The target is a CobW C-terminal domain-containing protein from Candidatus Uhrbacteria.

Target sequence: MFTNQDLTFFGRRLRILLFGLTVTKYHENFLENQVTFTVIGQVFLEDKLLNKICRLCEAASVSLTPFGNSAIVIVRGVNFPFWQ

Starting nanobody, numbered sequentially along the chain: QVQLVESGGGVVQPGRSLRLSCAASGSLSSFNTIGWYRQAPGKQRELVASITVGSGSTNYADSVKGRFTISRDNSKNTMYLQMNSLKPEDTAVYYCYAKRYLPRDPYSRVSIEYWGQGTQVTVSS

Here is the predicted structure of the unmutated complex.
């Protein structure tokens, strides 16, 4: 869960979509048009959720990499200006 | 729900062979591209071999052509990398990889990429 962070408009919408998941290390990389975060306690996410993340971000891709008992999510090709 | 688990890595002498396996929790036939990447210490992750699922076409990095063979067994939801004539330069963590396209609108699509956790291959005397 990424409460107490100063979230962008984009980040606030993602928090709603990820409700019920414990999210850490949330980061927006405007230079590379990427968003990254870690979901604690799950090594994978359902395709339906991954598709919703990509639709919200208007992204070209999402990558899911297991790391211990967690999953690292990288969303690429994010259209940050569209979210304004 | 997709999870990829590699196995078969280890320490071997130059000139020997290893076979890597990647077991998938979902159907391998549901992906558009499946394959193997590797990452040596201090280097970027690089493609080793891939299969375009629809056509069956394979692609290999120049450094492994003629030595490595990618294959799959759909009945076991497993893909393989046969690595022959191993060299010290092949030392790396090997990752299985799968990519699926999902439609966003009639003329665009988003790719979803899945990675395994990796298996170490070490080739040394």
């Amino acid at each position: 869960m990424f409460t107490n962070q100063d979230l962008t408009f984009f980040g606030r919408r993602l928090r709603i979509l990820l409700f019920g998941l414990t999210v850490t290390k949330y980061h927006e990389n405007f230079l590379e048009n990427q968003v990254t975060f870690t979901v604690i306690g799950q090594v994978f996410l359902e395709d339906k959720l991954l598709n919703k993340i990509c639709r919200l971000c208007e992204a070209a891709s999402v990558s899911l990499t297991p790391f211990g008992n967690s999953a690292i999510v990288i969303v690429r090709g994010v259209n940050f200006p569209f979210w304004q | 729900q997709v999870q990829l688990v590699e196995s078969g890595g280890g320490v071997v002498q130059p000139g020997r062979s290893l076979r890597l396996s990647c077991a998938a929790s979902g159907s391998l036939s549901s992906f558009n591209t499946i394959g193997w990447y590797r990452q040596a210490p201090g280097k970027q992750r690089e493609l080793v071999a891939s299969i375009t699922v629809g056509s069956g076409s394979t692609n290999y990095a120049d450094s492994v052509k003629g030595r490595f063979t990618i294959s799959r067994d759909n009945s076991k939801n497993t893909m393989y990398l046969q690595m022959n004539s191993l060299k010290p330069e092949d030392t790396a963590v090997y990752y299985c990889y799968a990519k699926r396209y999902l439609p966003r609108d009639p003329y665009s699509r988003v790719s979803i990429e899945y990675w395994g956790q990796g298996t170490q291959v070490t080739v040394s005397s």

All structures and binding effects described here are computed, not measured.

Problem: The first trial edits the binder's CDR3 loop with R100G, V110S and S111R. R100 forms a salt bridge with target D47, V110 rests against target C54, A60 and S61, and S111 makes backbone hydrogen bonds with target A60 and V62. What happens?

Solution: The design is predicted to bind worse, with no reliable placement on the target. Losing a charge pair and a hydrophobic contact could explain this. The starting sequence remains the working design.

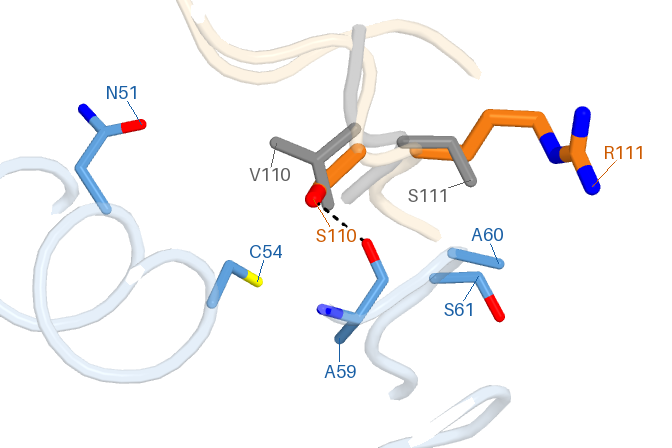
V110S and S111R near target C54, A60 and S61, with old side chains gray, new ones orange and target residues blue. Each close-up shows one of several predicted models, with close polar atoms joined by dashes; the text follows the consensus of the predictions, so the two can differ.

Problem: What does S111R do alone, where serine bonds to the target strand only through its backbone?

Solution: Predicted binding is about the same, and the edit is dropped. Arginine retains those bonds and touches target S61. Backbone pairing can accommodate many side chains, and this edit alone cannot account for the earlier loss.

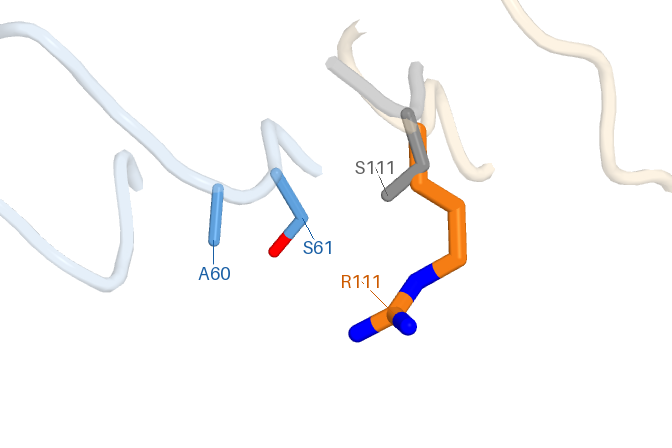
S111R beside target A60 and S61.

Problem: Binder R104 hydrogen-bonds with target R55 and the backbone of E58 and A59, while binder I112 lies against target L50 and V62. How do R104H, S111T and I112Q fare together?

Solution: They are predicted to bind worse and are discarded. The model settles on no clear complex. Polar glutamine may suit the hydrophobic patch poorly, though the other edits could also contribute.

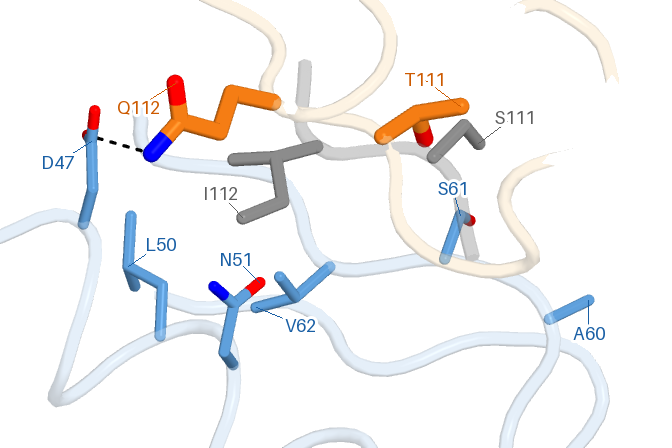
S111T and I112Q with target L50, A60, S61 and V62.

Problem: Y101, also in CDR3, has no lasting contact with the target. Can Y101L matter?

Solution: Yes: this variant is predicted to bind better and becomes the working design. Leucine makes no lasting contact either, although binder S111 now touches target S61. The contacts offer little explanation; an effect on loop shape is possible.

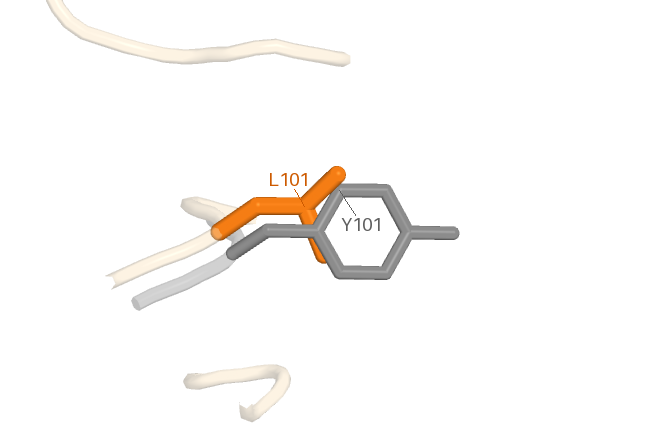
Y101L, with no target residue close enough to draw.

Problem: Binder S111 now touches target S61 as well as pairing with the strand. What does removing its hydroxyl with S111A do?

Solution: The prediction hardly moves, so serine stays. Alanine makes the same contacts, suggesting that the hydroxyl is dispensable.

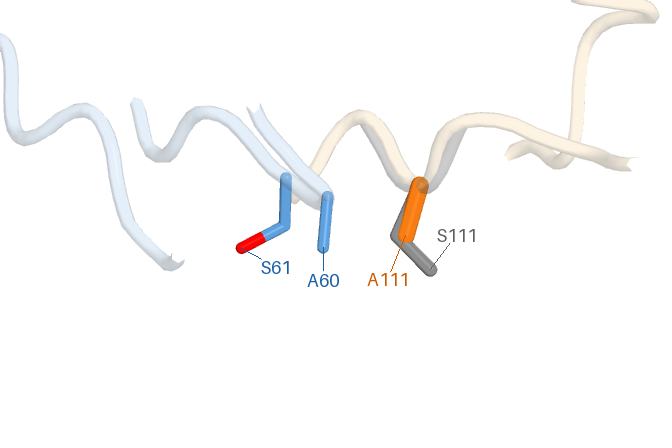
S111A beside target A60 and S61.

Problem: Binder Y114 hydrogen-bonds to target D47 and leans on target L50 and L64. What follows from Y114S?

Solution: Binding is predicted to be about unchanged, and the edit is not kept. Serine only grazes L64, but binder Q3, P103 and R104 pick up contacts elsewhere, which may offset the missing ring.

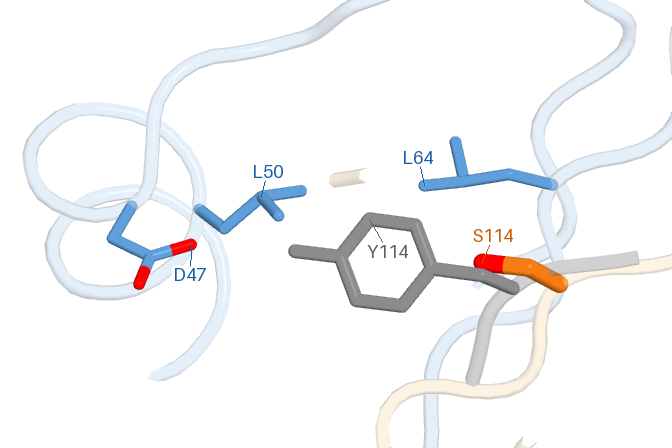
Y114S with target D47, L50 and L64.

Problem: Binder V110 touches target C54, and its neighbor S111 lies along the target strand. How does the design respond to V110Y with S111Y?

Solution: It is predicted to bind better, and both edits enter the working design. Y110 hydrogen-bonds to target N51 and covers N51, C54 and A60, while Y111 repeats serine's contacts. The ring and hydroxyl at 110 are a plausible source of the gain, but neither edit is tested alone.

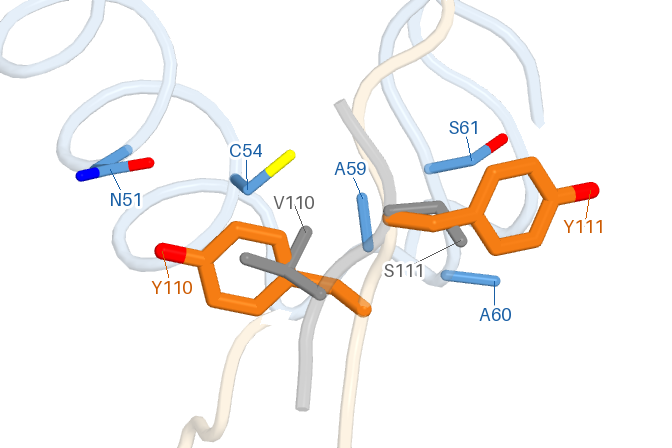
V110Y and S111Y with target N51, C54, A60 and S61.

Problem: Binder E113 pairs with the backbone of target V62 and L64, hydrogen-bonds to S63 and forms a salt bridge with R76. What if E113Y accompanies Y110L, which replaces the ring against target N51?

Solution: The pair is predicted to bind far worse and is rejected. No dependable binding arrangement emerges. Tyrosine cannot form the salt bridge and leucine cannot hydrogen-bond through its side chain, so either edit may be costly.

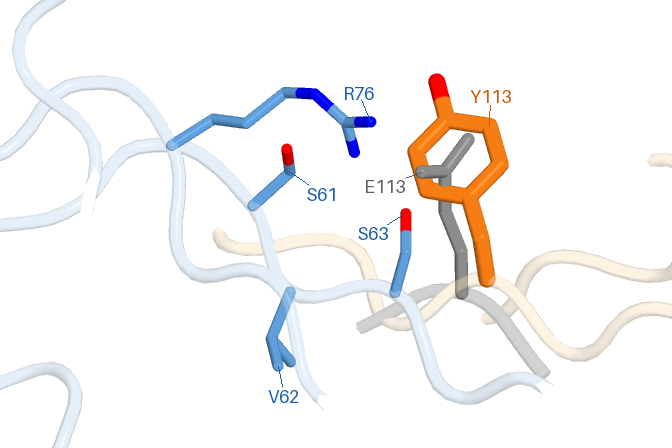
E113Y with target S63 and R76.

Problem: L102G removes a CDR3 side chain that only brushes target N51, and E113D shortens the acid facing target R76. What is their joint effect?

Solution: Predicted binding stays roughly level, and neither is adopted. G102 has no stable contact, and D113 keeps the strand bonds but loses R76. Binder D105 gains a salt bridge with target R55, perhaps compensating.

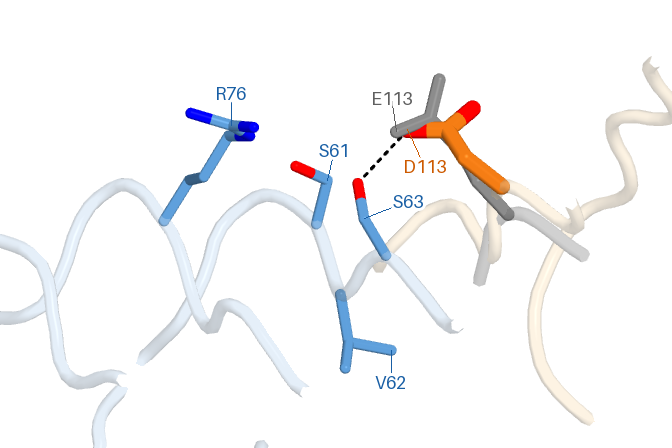
E113D with target V62, S63 and R76.

Problem: R100V replaces the binder's salt-bridge partner for target D47, and Y110H changes the ring over target N51 and C54. How does this trial turn out?

Solution: The variant is predicted to bind far worse, and its position on the target is uncertain. The lost charge or the smaller, more polar ring might be responsible. Both edits are dropped.

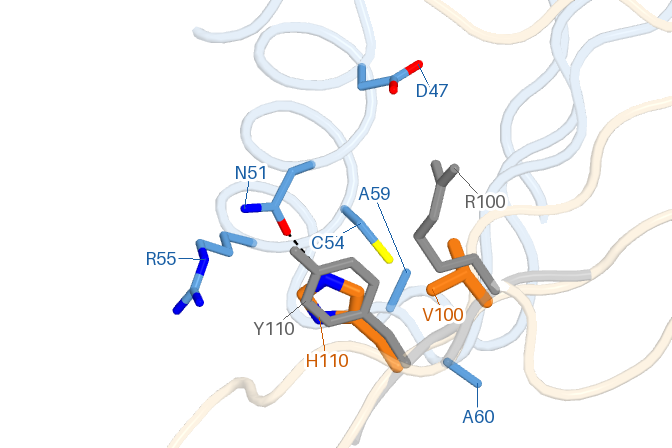
Y110H and R100V with target D47, N51, C54 and R55.

Problem: Binder Y110 covers target N51, C54 and A60, and Y111 touches target S61. What comes of Y110L with Y111R?

Solution: Again the design is predicted to bind far worse, yields no trustworthy complex and is set aside. Arginine at 111 was tolerated earlier, so suspicion falls on leucine at 110, although the surrounding sequence has since changed.

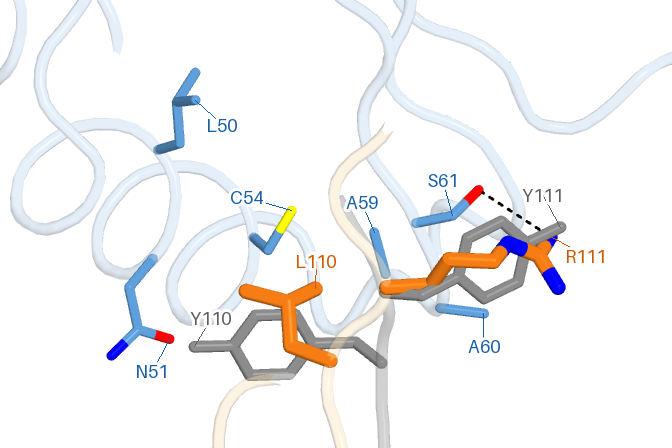
Y110L and Y111R with target N51, C54, A60 and S61.

Problem: What does E113D do by itself to the binder glutamate that reaches target R76?

Solution: It is predicted to bind worse, so glutamate stays. Aspartate preserves the backbone pairing and the bond to target S63 but loses the salt bridge, probably because it is one carbon shorter. The accompanying L102G may have masked this cost earlier.

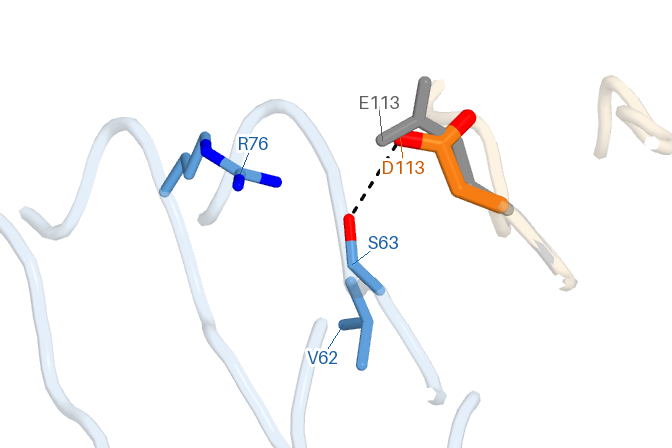
E113D beside target S63 and R76.

Problem: Binder R104 touches target E58 and bonds to the backbone of A59, while Y110 bonds to target N51. How do R104K and Y110I compare with the working design?

Solution: Together they are predicted to bind worse and are not retained. K104 merely skims target N51 and R55, and I110 touches only C54. Both positions lose hydrogen bonds, and either loss could matter.

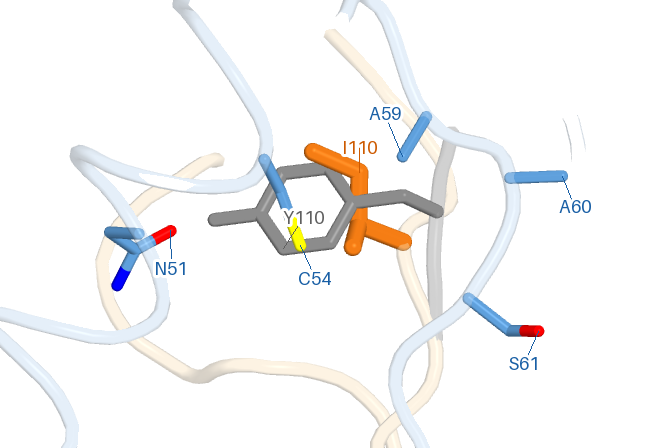
Y110I with target N51, C54 and A60.

Problem: Binder L102 is at the edge of contact with target N51. What does L102Y change?

Solution: The edit is predicted to bind better and joins the working design. Tyrosine sits against N51, as binder I112 now does too. The larger ring probably fills space beside the target helix that leucine left open.

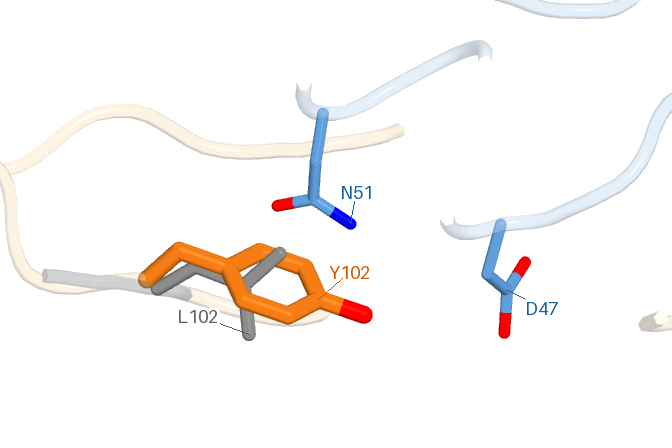
L102Y with target D47 and N51.

Problem: Binder Y102 touches target N51, Y110 now hydrogen-bonds to target N51 and R55, and Y111 touches target S61. What results from Y102G, Y110V and Y111A?

Solution: This combination is predicted to bind far worse and is discarded. G102 loses contact, and V110 touches target C54 and R55 without hydrogen bonds. A111 keeps its predecessor's contacts, so reduced coverage of the helix at 102 and 110 is the likelier cause.

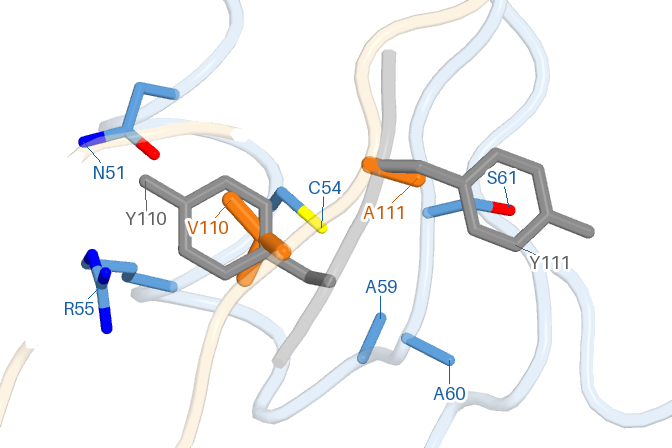
Y110V and Y111A with target N51, C54, R55 and S61.

Problem: Y110I and Y111A replace those same rings by the target helix and strand, and Y114R replaces a tyrosine that hydrogen-bonds to target D47. What is the outcome?

Solution: The design is predicted to bind better, and all three edits are carried forward. I110 rests on target C54 and R55, and A111 preserves the strand pairing. R114 forms a salt bridge with target D47, bonds to the backbone of L45 and lies against F44. Binder Y102 shifts to hydrogen-bond with D47, while R100 loses its salt bridge. This reorganization around the acid may outweigh the bonds lost at 110, though no edit is isolated.

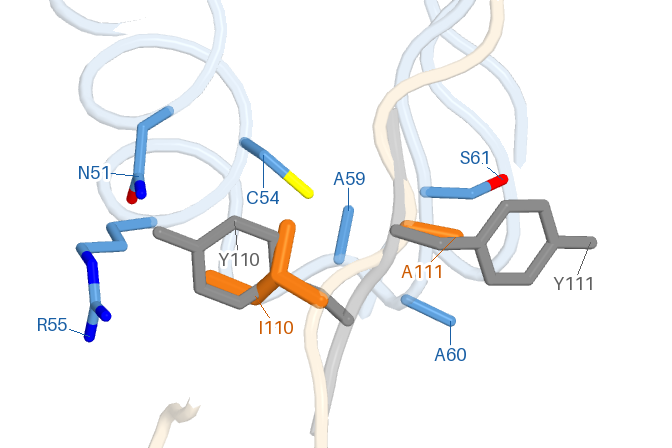
Y110I and Y111A with target C54, R55, A60 and S61.

Problem: Binder I112 now nestles against target D47, L50 and N51. Does its isomer, introduced by I112L, behave any differently?

Solution: Leucine is predicted to bind worse, so isoleucine stays. L112 keeps those contacts and adds target V62, and binder R100 regains D47, so the contacts do not explain the decline. Isoleucine's branching near the backbone may better suit a strand.

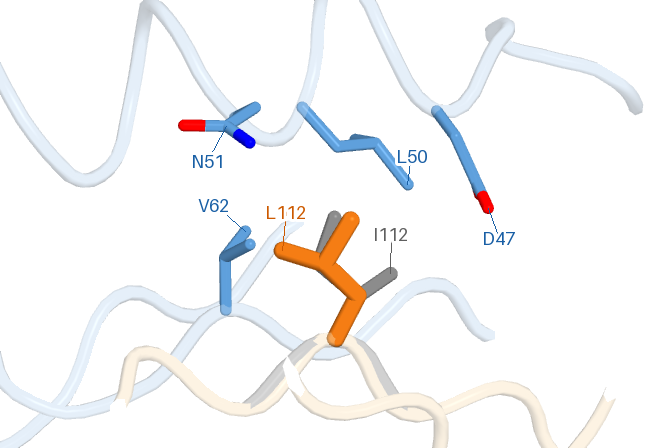
I112L with target D47, L50, N51 and V62.

Problem: R109 in CDR3 makes only glancing contact with target A60. What does R109N do?

Solution: Predicted binding is essentially unchanged, and the edit is left out. Asparagine touches A60 just as lightly, suggesting that this side chain contributes little.

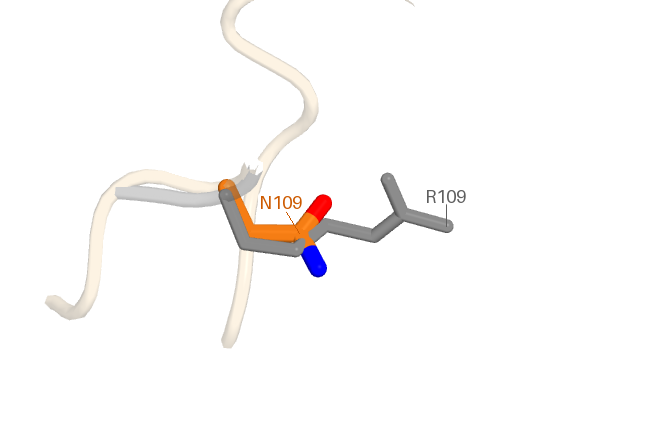
R109N, with no target residue close enough to draw.

The best design carries Y101L, L102Y, V110I, S111A and Y114R relative to the start. It is predicted to bind far better than the starting nanobody, with a confidently modelled interface.

Final sequence: QVQLVESGGGVVQPGRSLRLSCAASGSLSSFNTIGWYRQAPGKQRELVASITVGSGSTNYADSVKGRFTISRDNSKNTMYLQMNSLKPEDTAVYYCYAKRLYPRDPYSRIAIERWGQGTQVTVSS

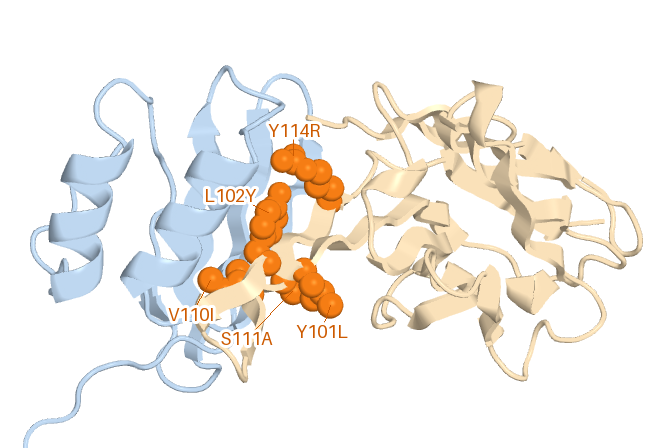
The whole final complex, target pale blue and binder pale orange, with side chains that differ from the start as orange spheres.

The predictions favor a binder that pairs its backbone with the target strand at A60, V62 and L64, here through binder positions 111, 113 and 115. Position 111 accepts small or large side chains. Position 113 favors glutamate, long enough to reach target R76, and 112 favors isoleucine against target L50.

Along the target helix, the predictions favor tyrosine at binder 102 and, in the best combination, arginine at 114, both engaging target D47. Position 110 covers target C54 and R55 with tyrosine or, in that combination, isoleucine. Binder R104 holds the backbone of target A59, and framework Q1 and Q3 rest on target F44. Leucine is favored over tyrosine at 101 despite making no steady contact.

The predictions argue against shortening E113, putting leucine at 112, or shrinking 102 and 110 together. Leucine, serine or histidine at 110 and replacements of R100 or R104 also warrant caution, although these appear only alongside other edits.